A minibinder against a RelE/ParE family toxin

An arginine on one of the target's strands lay in the midst of the site, with lysines and hydrophobic side chains around it and an acidic loop to one side. The target was a RelE/ParE family toxin from a type II toxin-antitoxin system, and the binder was a helical protein of 94 residues.

Target sequence: MYELKFDKNAADFLNKLEKEDKERIWDKLQQCKLNPFHFLEHLEDIEGFKLRVGDYRVVVDVDRTNNILHILKIGHRKNIYEN

Starting binder: QPLLDLDSPKGKSLMKAFHKAASKRVARNAPGDEKAKEFLDVIQGLIDKGGLKTSDQIIQIIADFFKANPDLAKKLDADKVFDNLEDTLLLMMP

A model of the two together, with the target as the first chain:
């Protein structure tokens, strides 16, 4: 089972969100602790992973040696180009 | 909104990774397409010019190209291209 560690900017972003969105992201991250590679997608040609949670994306670095999920960035998805 | 430094080592590295991912998508989905080649040139132009830009400015440049070339947007699955672009830009954020 992985431990979660947040970079400061990711923690600050999460703490600023409305309660519902904060809880949704938190709950998804708890699920990742049990089976991270079920939920995480590889970044394209960049080392690291992403997690989609509603209108948000979370960038994660996985330390398999110490069983740590490092939460590097959280951002709002932009839907500028939709079909 | 923060300015992203496309001349920084991190900015160059991330934009080059985006260009590489886009090149692979062009090769798979639009081989020999002249507009796809122009699309890759737009990305390369961002890398070559460098400078300071917001995420919205970079996204808008790519979005404007796809709006002008809707058949290419469909061939390349523009939603996936923007998904990758947004990951790239998020990683550039301070």
């Amino acid at each position: 089972m992985y431990e979660l560690k947040f970079d400061k900017n990711a923690a600050d972003f999460l703490n600023k969100l409305e309660k519902e969105d904060k809880e949704r992201i938190w709950d998804k991250l708890q699920q990742c602790k049990l089976n991270p590679f079920h939920f995480l997608e590889h970044l394209e040609d960049i080392e690291g992973f992403k997690l989609r949670v509603g209108d948000y994306r979370v960038v994660v670095d996985v330390d398999r040696t110490n069983n740590i999920l490092h939460i590097l960035k959280i951002g709002h998805r932009k839907n500028i180009y939709e079909n | 909104q923060p300015l992203l430094d496309l001349d920084s080592p991190k900015g160059k590295s991330l934009m080059k990774a985006f260009h590489k991912a886009a090149s692979k998508r062009v090769a798979r989905n639009a081989p020999g397409d002249e507009k796809a080649k122009e699309f890759l040139d737009v990305i390369q132009g961002l890398i070559d010019k460098g400078g300071l830009k917001t995420s919205d400015q970079i996204i808008q440049i790519i979005a404007d190209f796809f709006k002008a070339n809707p058949d290419l947007a469909k061939k390349l699955d523009a939603d996936k291209v923007f998904d990758n672009l947004e990951d790239t830009l998020l990683l550039m954020m301070p």

All structures and binding effects described here were computed, and only experiment could confirm them.

Step 1. The A21S variant was expected to bind the target more tightly than the starting design. In the binder's first helix, Ala21 had only grazed Glu44 and Asp45 of the target's acidic loop. Serine added a hydroxyl that hydrogen-bonded to Asp45, a plausible source of the gain at little cost in bulk. The replacement was kept.

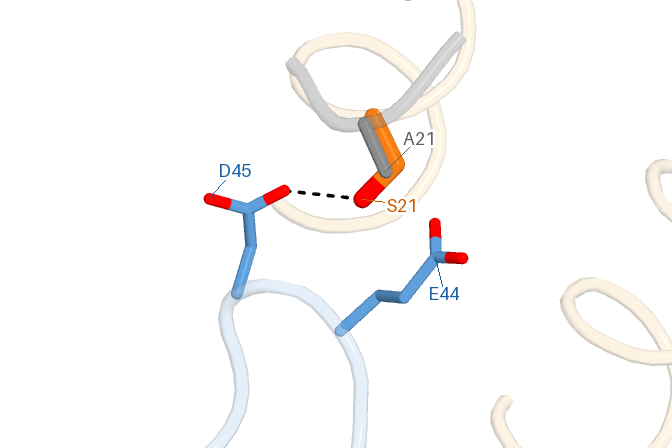
A21S beside target Glu44 and Asp45, with the old side chain gray, the new one orange and the target's residues blue. Throughout, dashed lines are the polar contacts of just the one model drawn; a bond that most other predictions lack is treated as absent in the text.

Step 2. The variant combining P9A, F82L and P94Q was predicted to perform worse than the best design so far. Binder position 9 had no lasting contact either way, and Leu82 lay against target Tyr81 as Phe82 had. At the binder's tip, Gln94 kept a backbone hydrogen bond to target Asn9 but lost the one to Lys73. No single replacement could be blamed, and all were dropped.

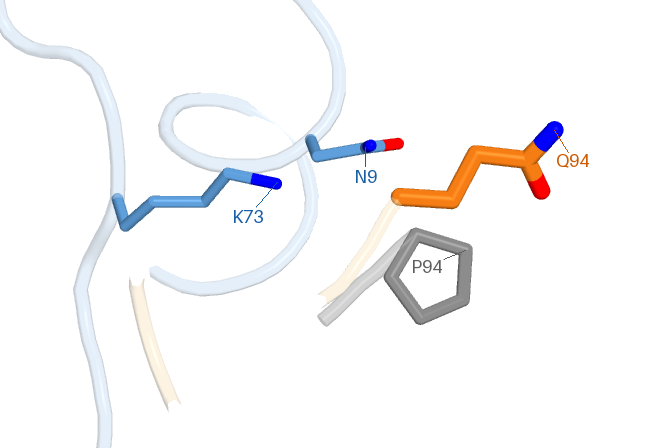
P94Q with target Asn9 and Lys73.

Step 3. Relative to the best design so far, D87L was predicted to bind far worse. Asp87, in the binder's fifth helix, had touched target Leu43 and formed salt bridges with Lys50 and Arg57. Leucine still lay against both basic residues but could not balance their charge, which likely explained the loss. Aspartate stayed.

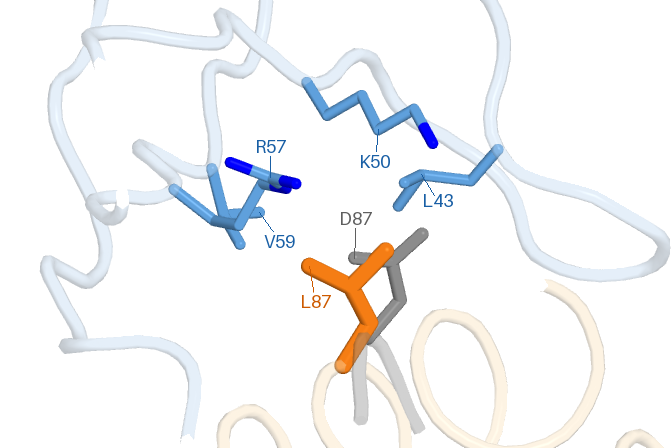
D87L among target Leu43, Lys50, Arg57 and Val59.

Step 4. The E86D variant was expected to bind about as tightly as the best design so far. Binder Glu86, also in the fifth helix, had rested against target Lys78 and hydrogen-bonded to its backbone. The shorter aspartate touched target Asn79 instead, suggesting that the exact contacts were negotiable while the charge remained. Glutamate was retained.

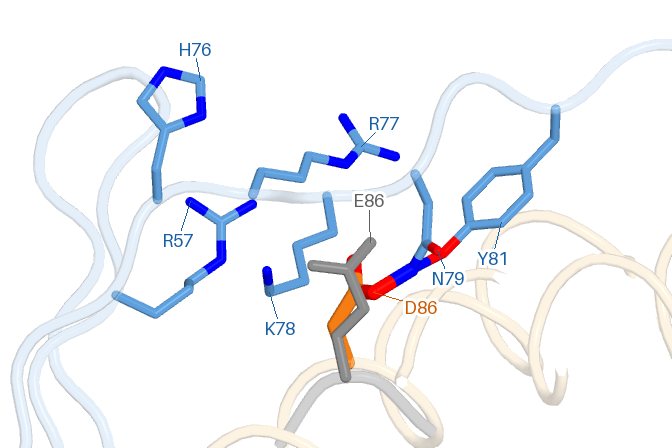
E86D near target Arg57, Lys78 and Asn79.

Step 5. Against the target, E86K was predicted to perform far worse than the best design so far, and it was discarded. The lysine preserved the contact and backbone hydrogen bond with target Lys78, but also lay against Arg57. Since either acid had served here, repulsion from these basic neighbors was the likely cause.

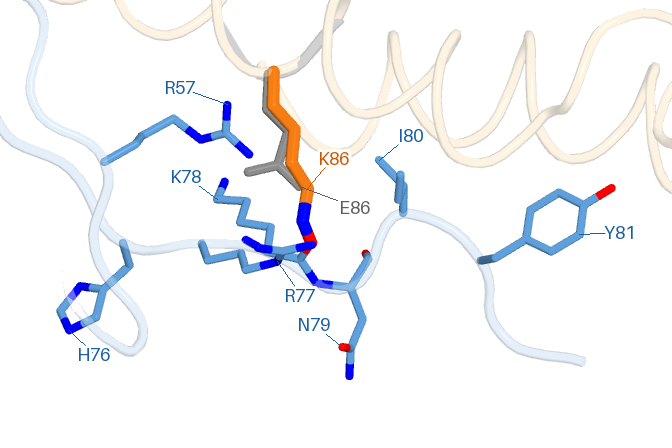
E86K near target Arg57, Arg77 and Lys78.

Step 6. Relative to the best design so far, T88K was predicted to bind better. Thr88, in the binder's fifth helix, had only brushed target Ile46. Lysine laid its longer chain against Ile46 and hydrogen-bonded to the backbone of target Glu44. This fit to the acidic loop apparently outweighed the loss of contacts from binder Ala17 and Leu91 to Ile46. The replacement was carried forward.

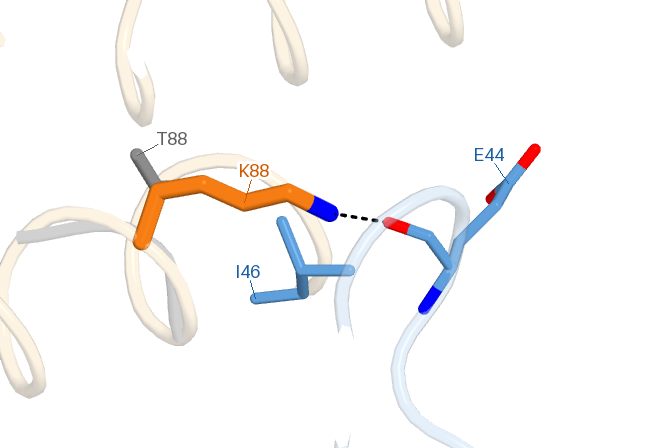
T88K beside target Glu44 and Ile46.

Step 7. The K74E variant was expected to bind much as the best design so far did. Neither side chain at this position in the binder's fourth helix made lasting contact with the target, so the charge reversal presumably went unfelt. It was not adopted.

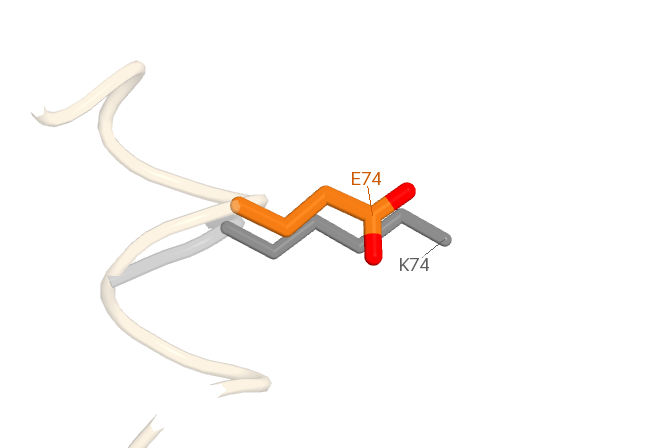
K74E, with no target residue close enough to be drawn.

Step 8. The A17H variant was predicted to perform worse than the best design so far and was set aside. Ala17, in the binder's first helix, had rested against target Asp45. Histidine kept that contact, hydrogen-bonded to the Asp45 backbone and reached Ile46. These added contacts did not explain the decline, though the ring may have been too bulky.

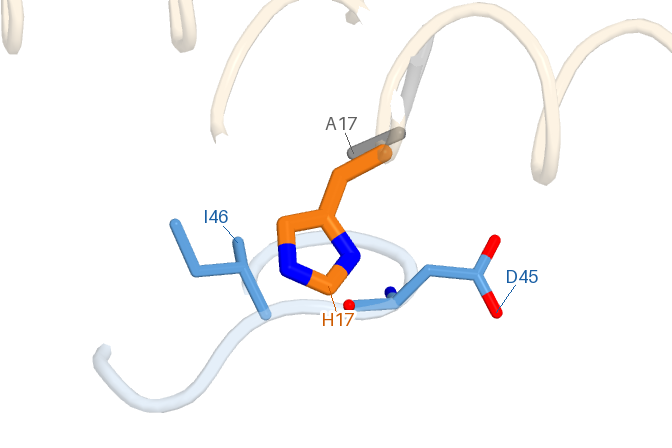
A17H beside target Asp45 and Ile46.

Step 9. Relative to the best design so far, L90E was computed to bind far worse. Leu90, in the binder's fifth helix, had nestled among Arg57, Val59, Lys73, Ile74 and Gly75 on the target's strands. Glutamate reached only Val59 and Lys73 and formed no salt bridge. Despite its basic rim, this patch seemed to need a hydrophobic filling, and leucine stayed.

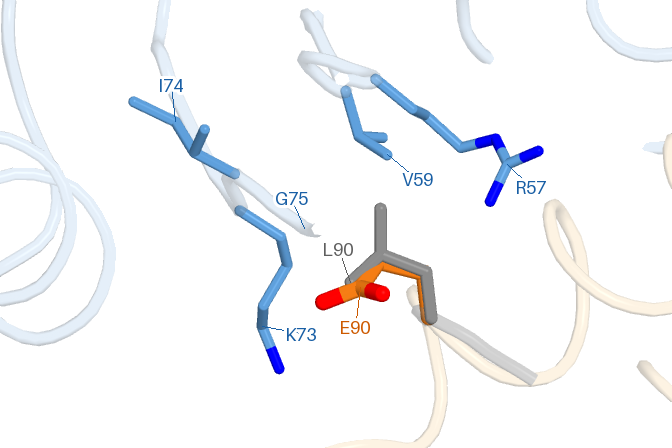
L90E against target Arg57, Val59, Lys73, Ile74 and Gly75.

Step 10. The variant with S21T, D79S and F82E was expected to bind far more weakly than the best design so far and was rejected. Binder Thr21 still hydrogen-bonded to target Asp45. Binder Ser79, however, lost the aspartate's hydrogen bond to target Asn83, and binder Glu82 abandoned the contact that phenylalanine had made with target Tyr81. Losing that aromatic pairing may have mattered, but it was not tested alone.

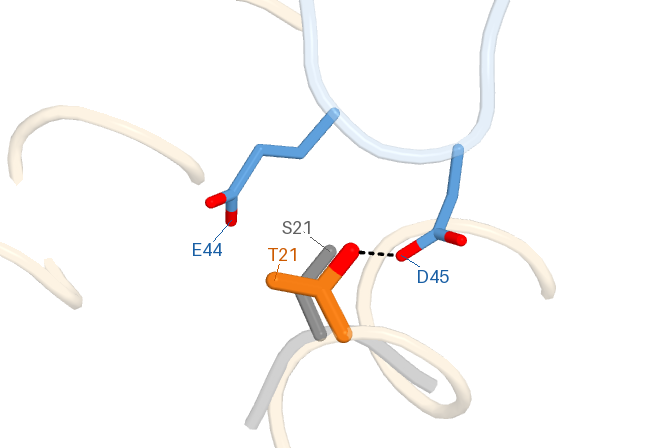
S21T beside target Glu44 and Asp45.

Step 11. Together, L52K, S55D and I59A were predicted to perform better than the best design so far. Binder loop position 52 remained clear of the target. In the binder's third helix, Asp55 formed a salt bridge with target Lys78 that serine had not offered, while Ala59 gave up isoleucine's contact with Lys78 and only skimmed target Ile80. The credit could not be divided, and all three were carried forward.

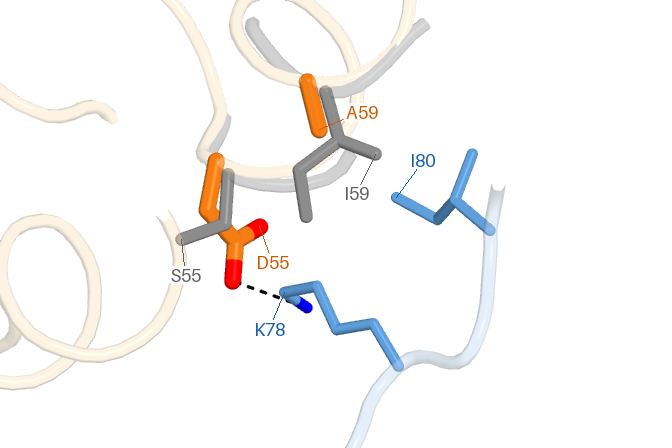
I59A and S55D near target Lys78 and Ile80.

Step 12. Relative to the best design so far, the variant combining S21V, A63L and D87E was predicted to bind far worse. Binder Val21 lacked serine's hydrogen bonds to target Asp45. Binder Glu87 kept the salt bridge to target Lys50 and reached the Glu44 backbone, but lost Arg57. Either loss might have outweighed the new contacts of binder Leu63 with target Ile80 and Tyr81. None was kept.

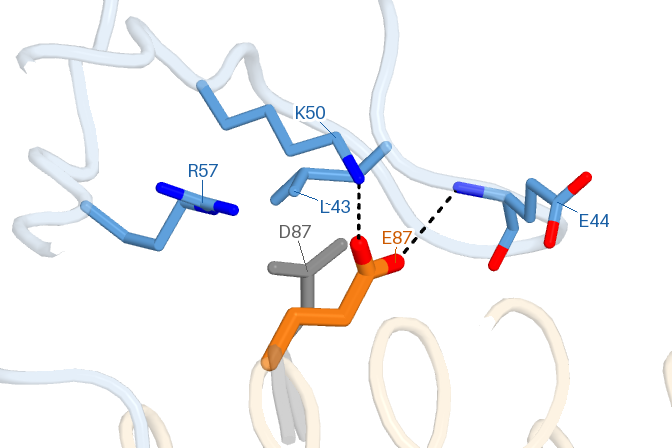
D87E among target Leu43, Glu44, Lys50 and Arg57.

Step 13. The variant with S21K, A59V and A78K was expected to bind far more weakly than the best design so far and was dropped. Binder Val59 met target Ile80, and binder Lys78 exchanged alanine's contact with target Tyr81 for a hydrogen bond to its backbone. Binder Lys21 formed a salt bridge with target Glu44, but binder positions 17, 20, 21 and 24 all let go of Asp45. That release was a plausible cause, though no replacement was isolated.

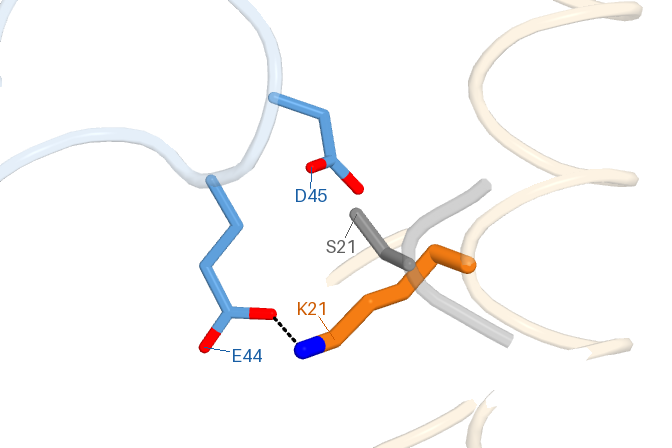
S21K beside target Glu44 and Asp45.

Step 14. Against the target, D83N was predicted to perform worse than the best design so far. Asp83, in the binder's fifth helix, had formed salt bridges with target Lys50, Arg52 and Arg57. Asparagine, similar in shape but neutral, kept only hydrogen bonds to Arg57. The comparison pointed to the value of the charge itself, and aspartate stayed.

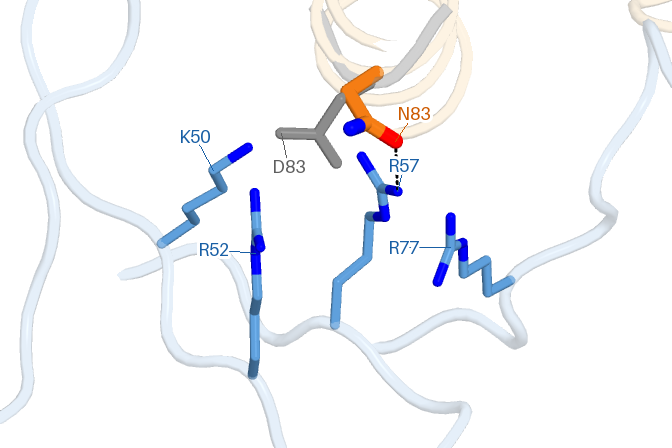
D83N facing target Lys50, Arg52, Arg57 and Arg77.

Step 15. Relative to the best design so far, D55S was computed to bind about the same. Restoring the binder's serine removed its salt bridge with target Lys78, so that pairing alone was unlikely to explain the gain in step 11. Aspartate was left in place.

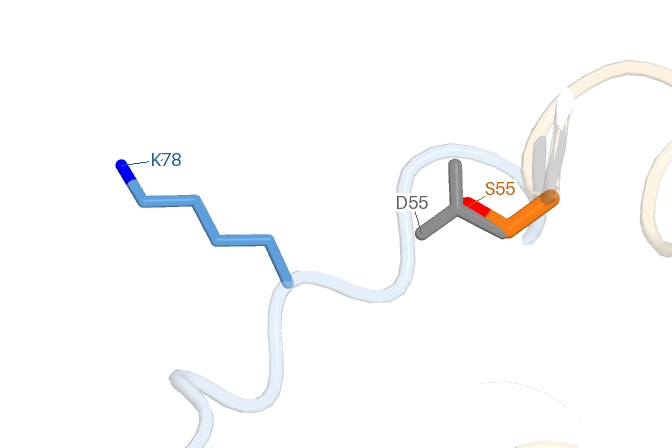
D55S near target Lys78.

Step 16. The K88R variant was expected to bind more weakly than the best design so far. Like lysine, arginine touched target Ile46 and hydrogen-bonded to the Glu44 backbone, but binder Ala17 and Lys20 lost touch with target Asp45. The broader guanidinium group may have unsettled the fit around the loop. Lysine was retained.

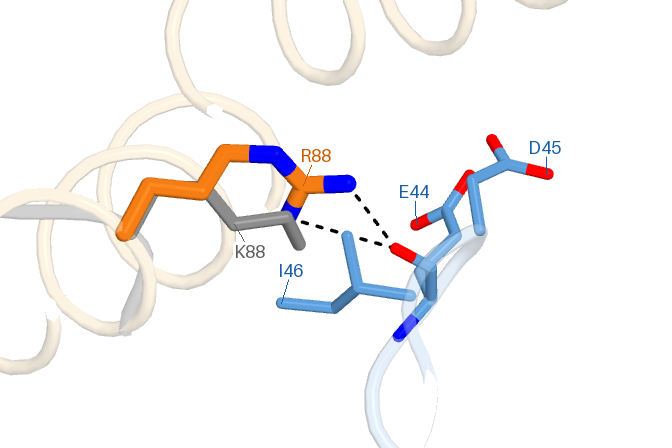
K88R beside target Glu44, Asp45 and Ile46.

Step 17. The A78Q variant was predicted to perform on par with the best design so far. Ala78, in the binder's fifth helix, had touched target Tyr81, whereas glutamine found no lasting partner. That small contact appeared dispensable, and the replacement was not taken up.

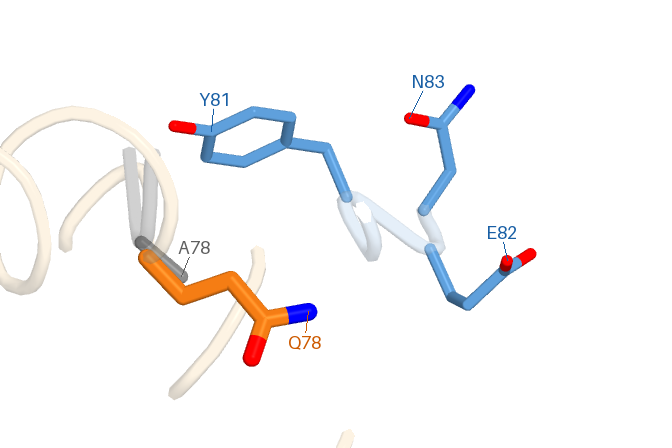
A78Q near target Tyr81, Glu82 and Asn83.

Step 18. Relative to the best design so far, L90A was predicted to bind far worse and was rejected. Like glutamate before it, alanine kept target Val59 and Lys73 but lost Arg57, Ile74 and Gly75. Because alanine brought no charge, the two results together suggested that leucine's hydrophobic bulk was what the patch required.

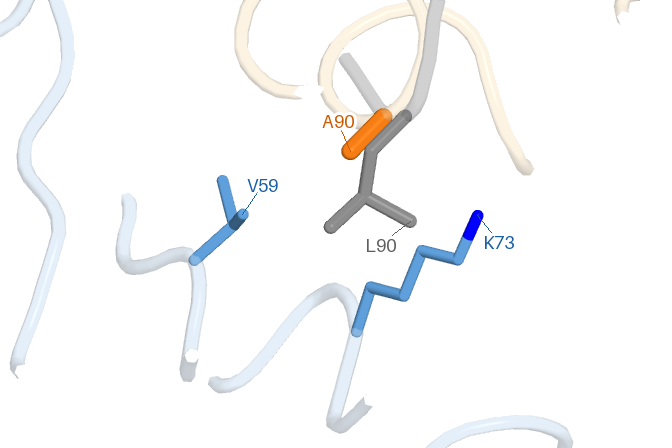
L90A near target Val59 and Lys73, with the old binder laid onto the new pose.

The best design overall came from step 11 and carried A21S, L52K, S55D, I59A and T88K. It was predicted to bind far better than the starting design, with a confidently modelled interface.

Final binder: QPLLDLDSPKGKSLMKAFHKSASKRVARNAPGDEKAKEFLDVIQGLIDKGGKKTDDQIAQIIADFFKANPDLAKKLDADKVFDNLEDKLLLMMP

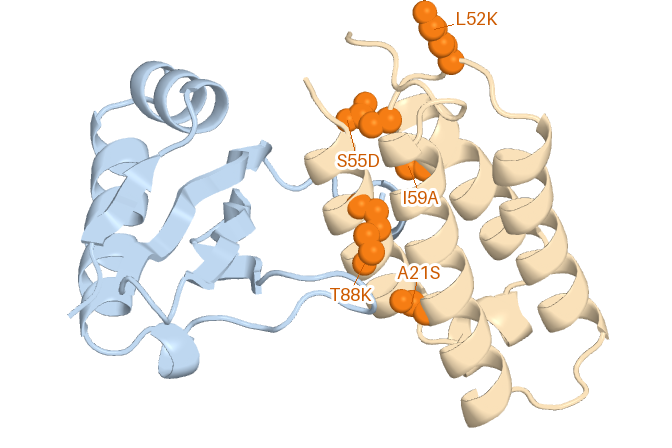
The whole final complex, with the target pale blue, the binder pale orange and the side chains that differ from the start as orange spheres.

The predictions favored a binder whose fifth helix carried the interface through a hydrophobic anchor and a row of acids. Binder Leu90 filled the patch around target Val59 and Ile74, Asp83 and Asp87 paired with the basic cluster around target Lys50 and Arg57, and position 86 accepted either acid. At the target's acidic loop, they favored a small hydroxyl at binder position 21, alanine over histidine at 17, and lysine over threonine or arginine at 88. Binder positions 55, 74 and 78 tolerated the single replacements tried.

The changes to avoid, by these predictions, were shrinking or charging the binder's Leu90, neutralizing its Asp83 or Asp87, and placing a positive charge at its position 86. An added contact was no assurance of better modelled binding unless the side chain's size and charge also suited its surroundings.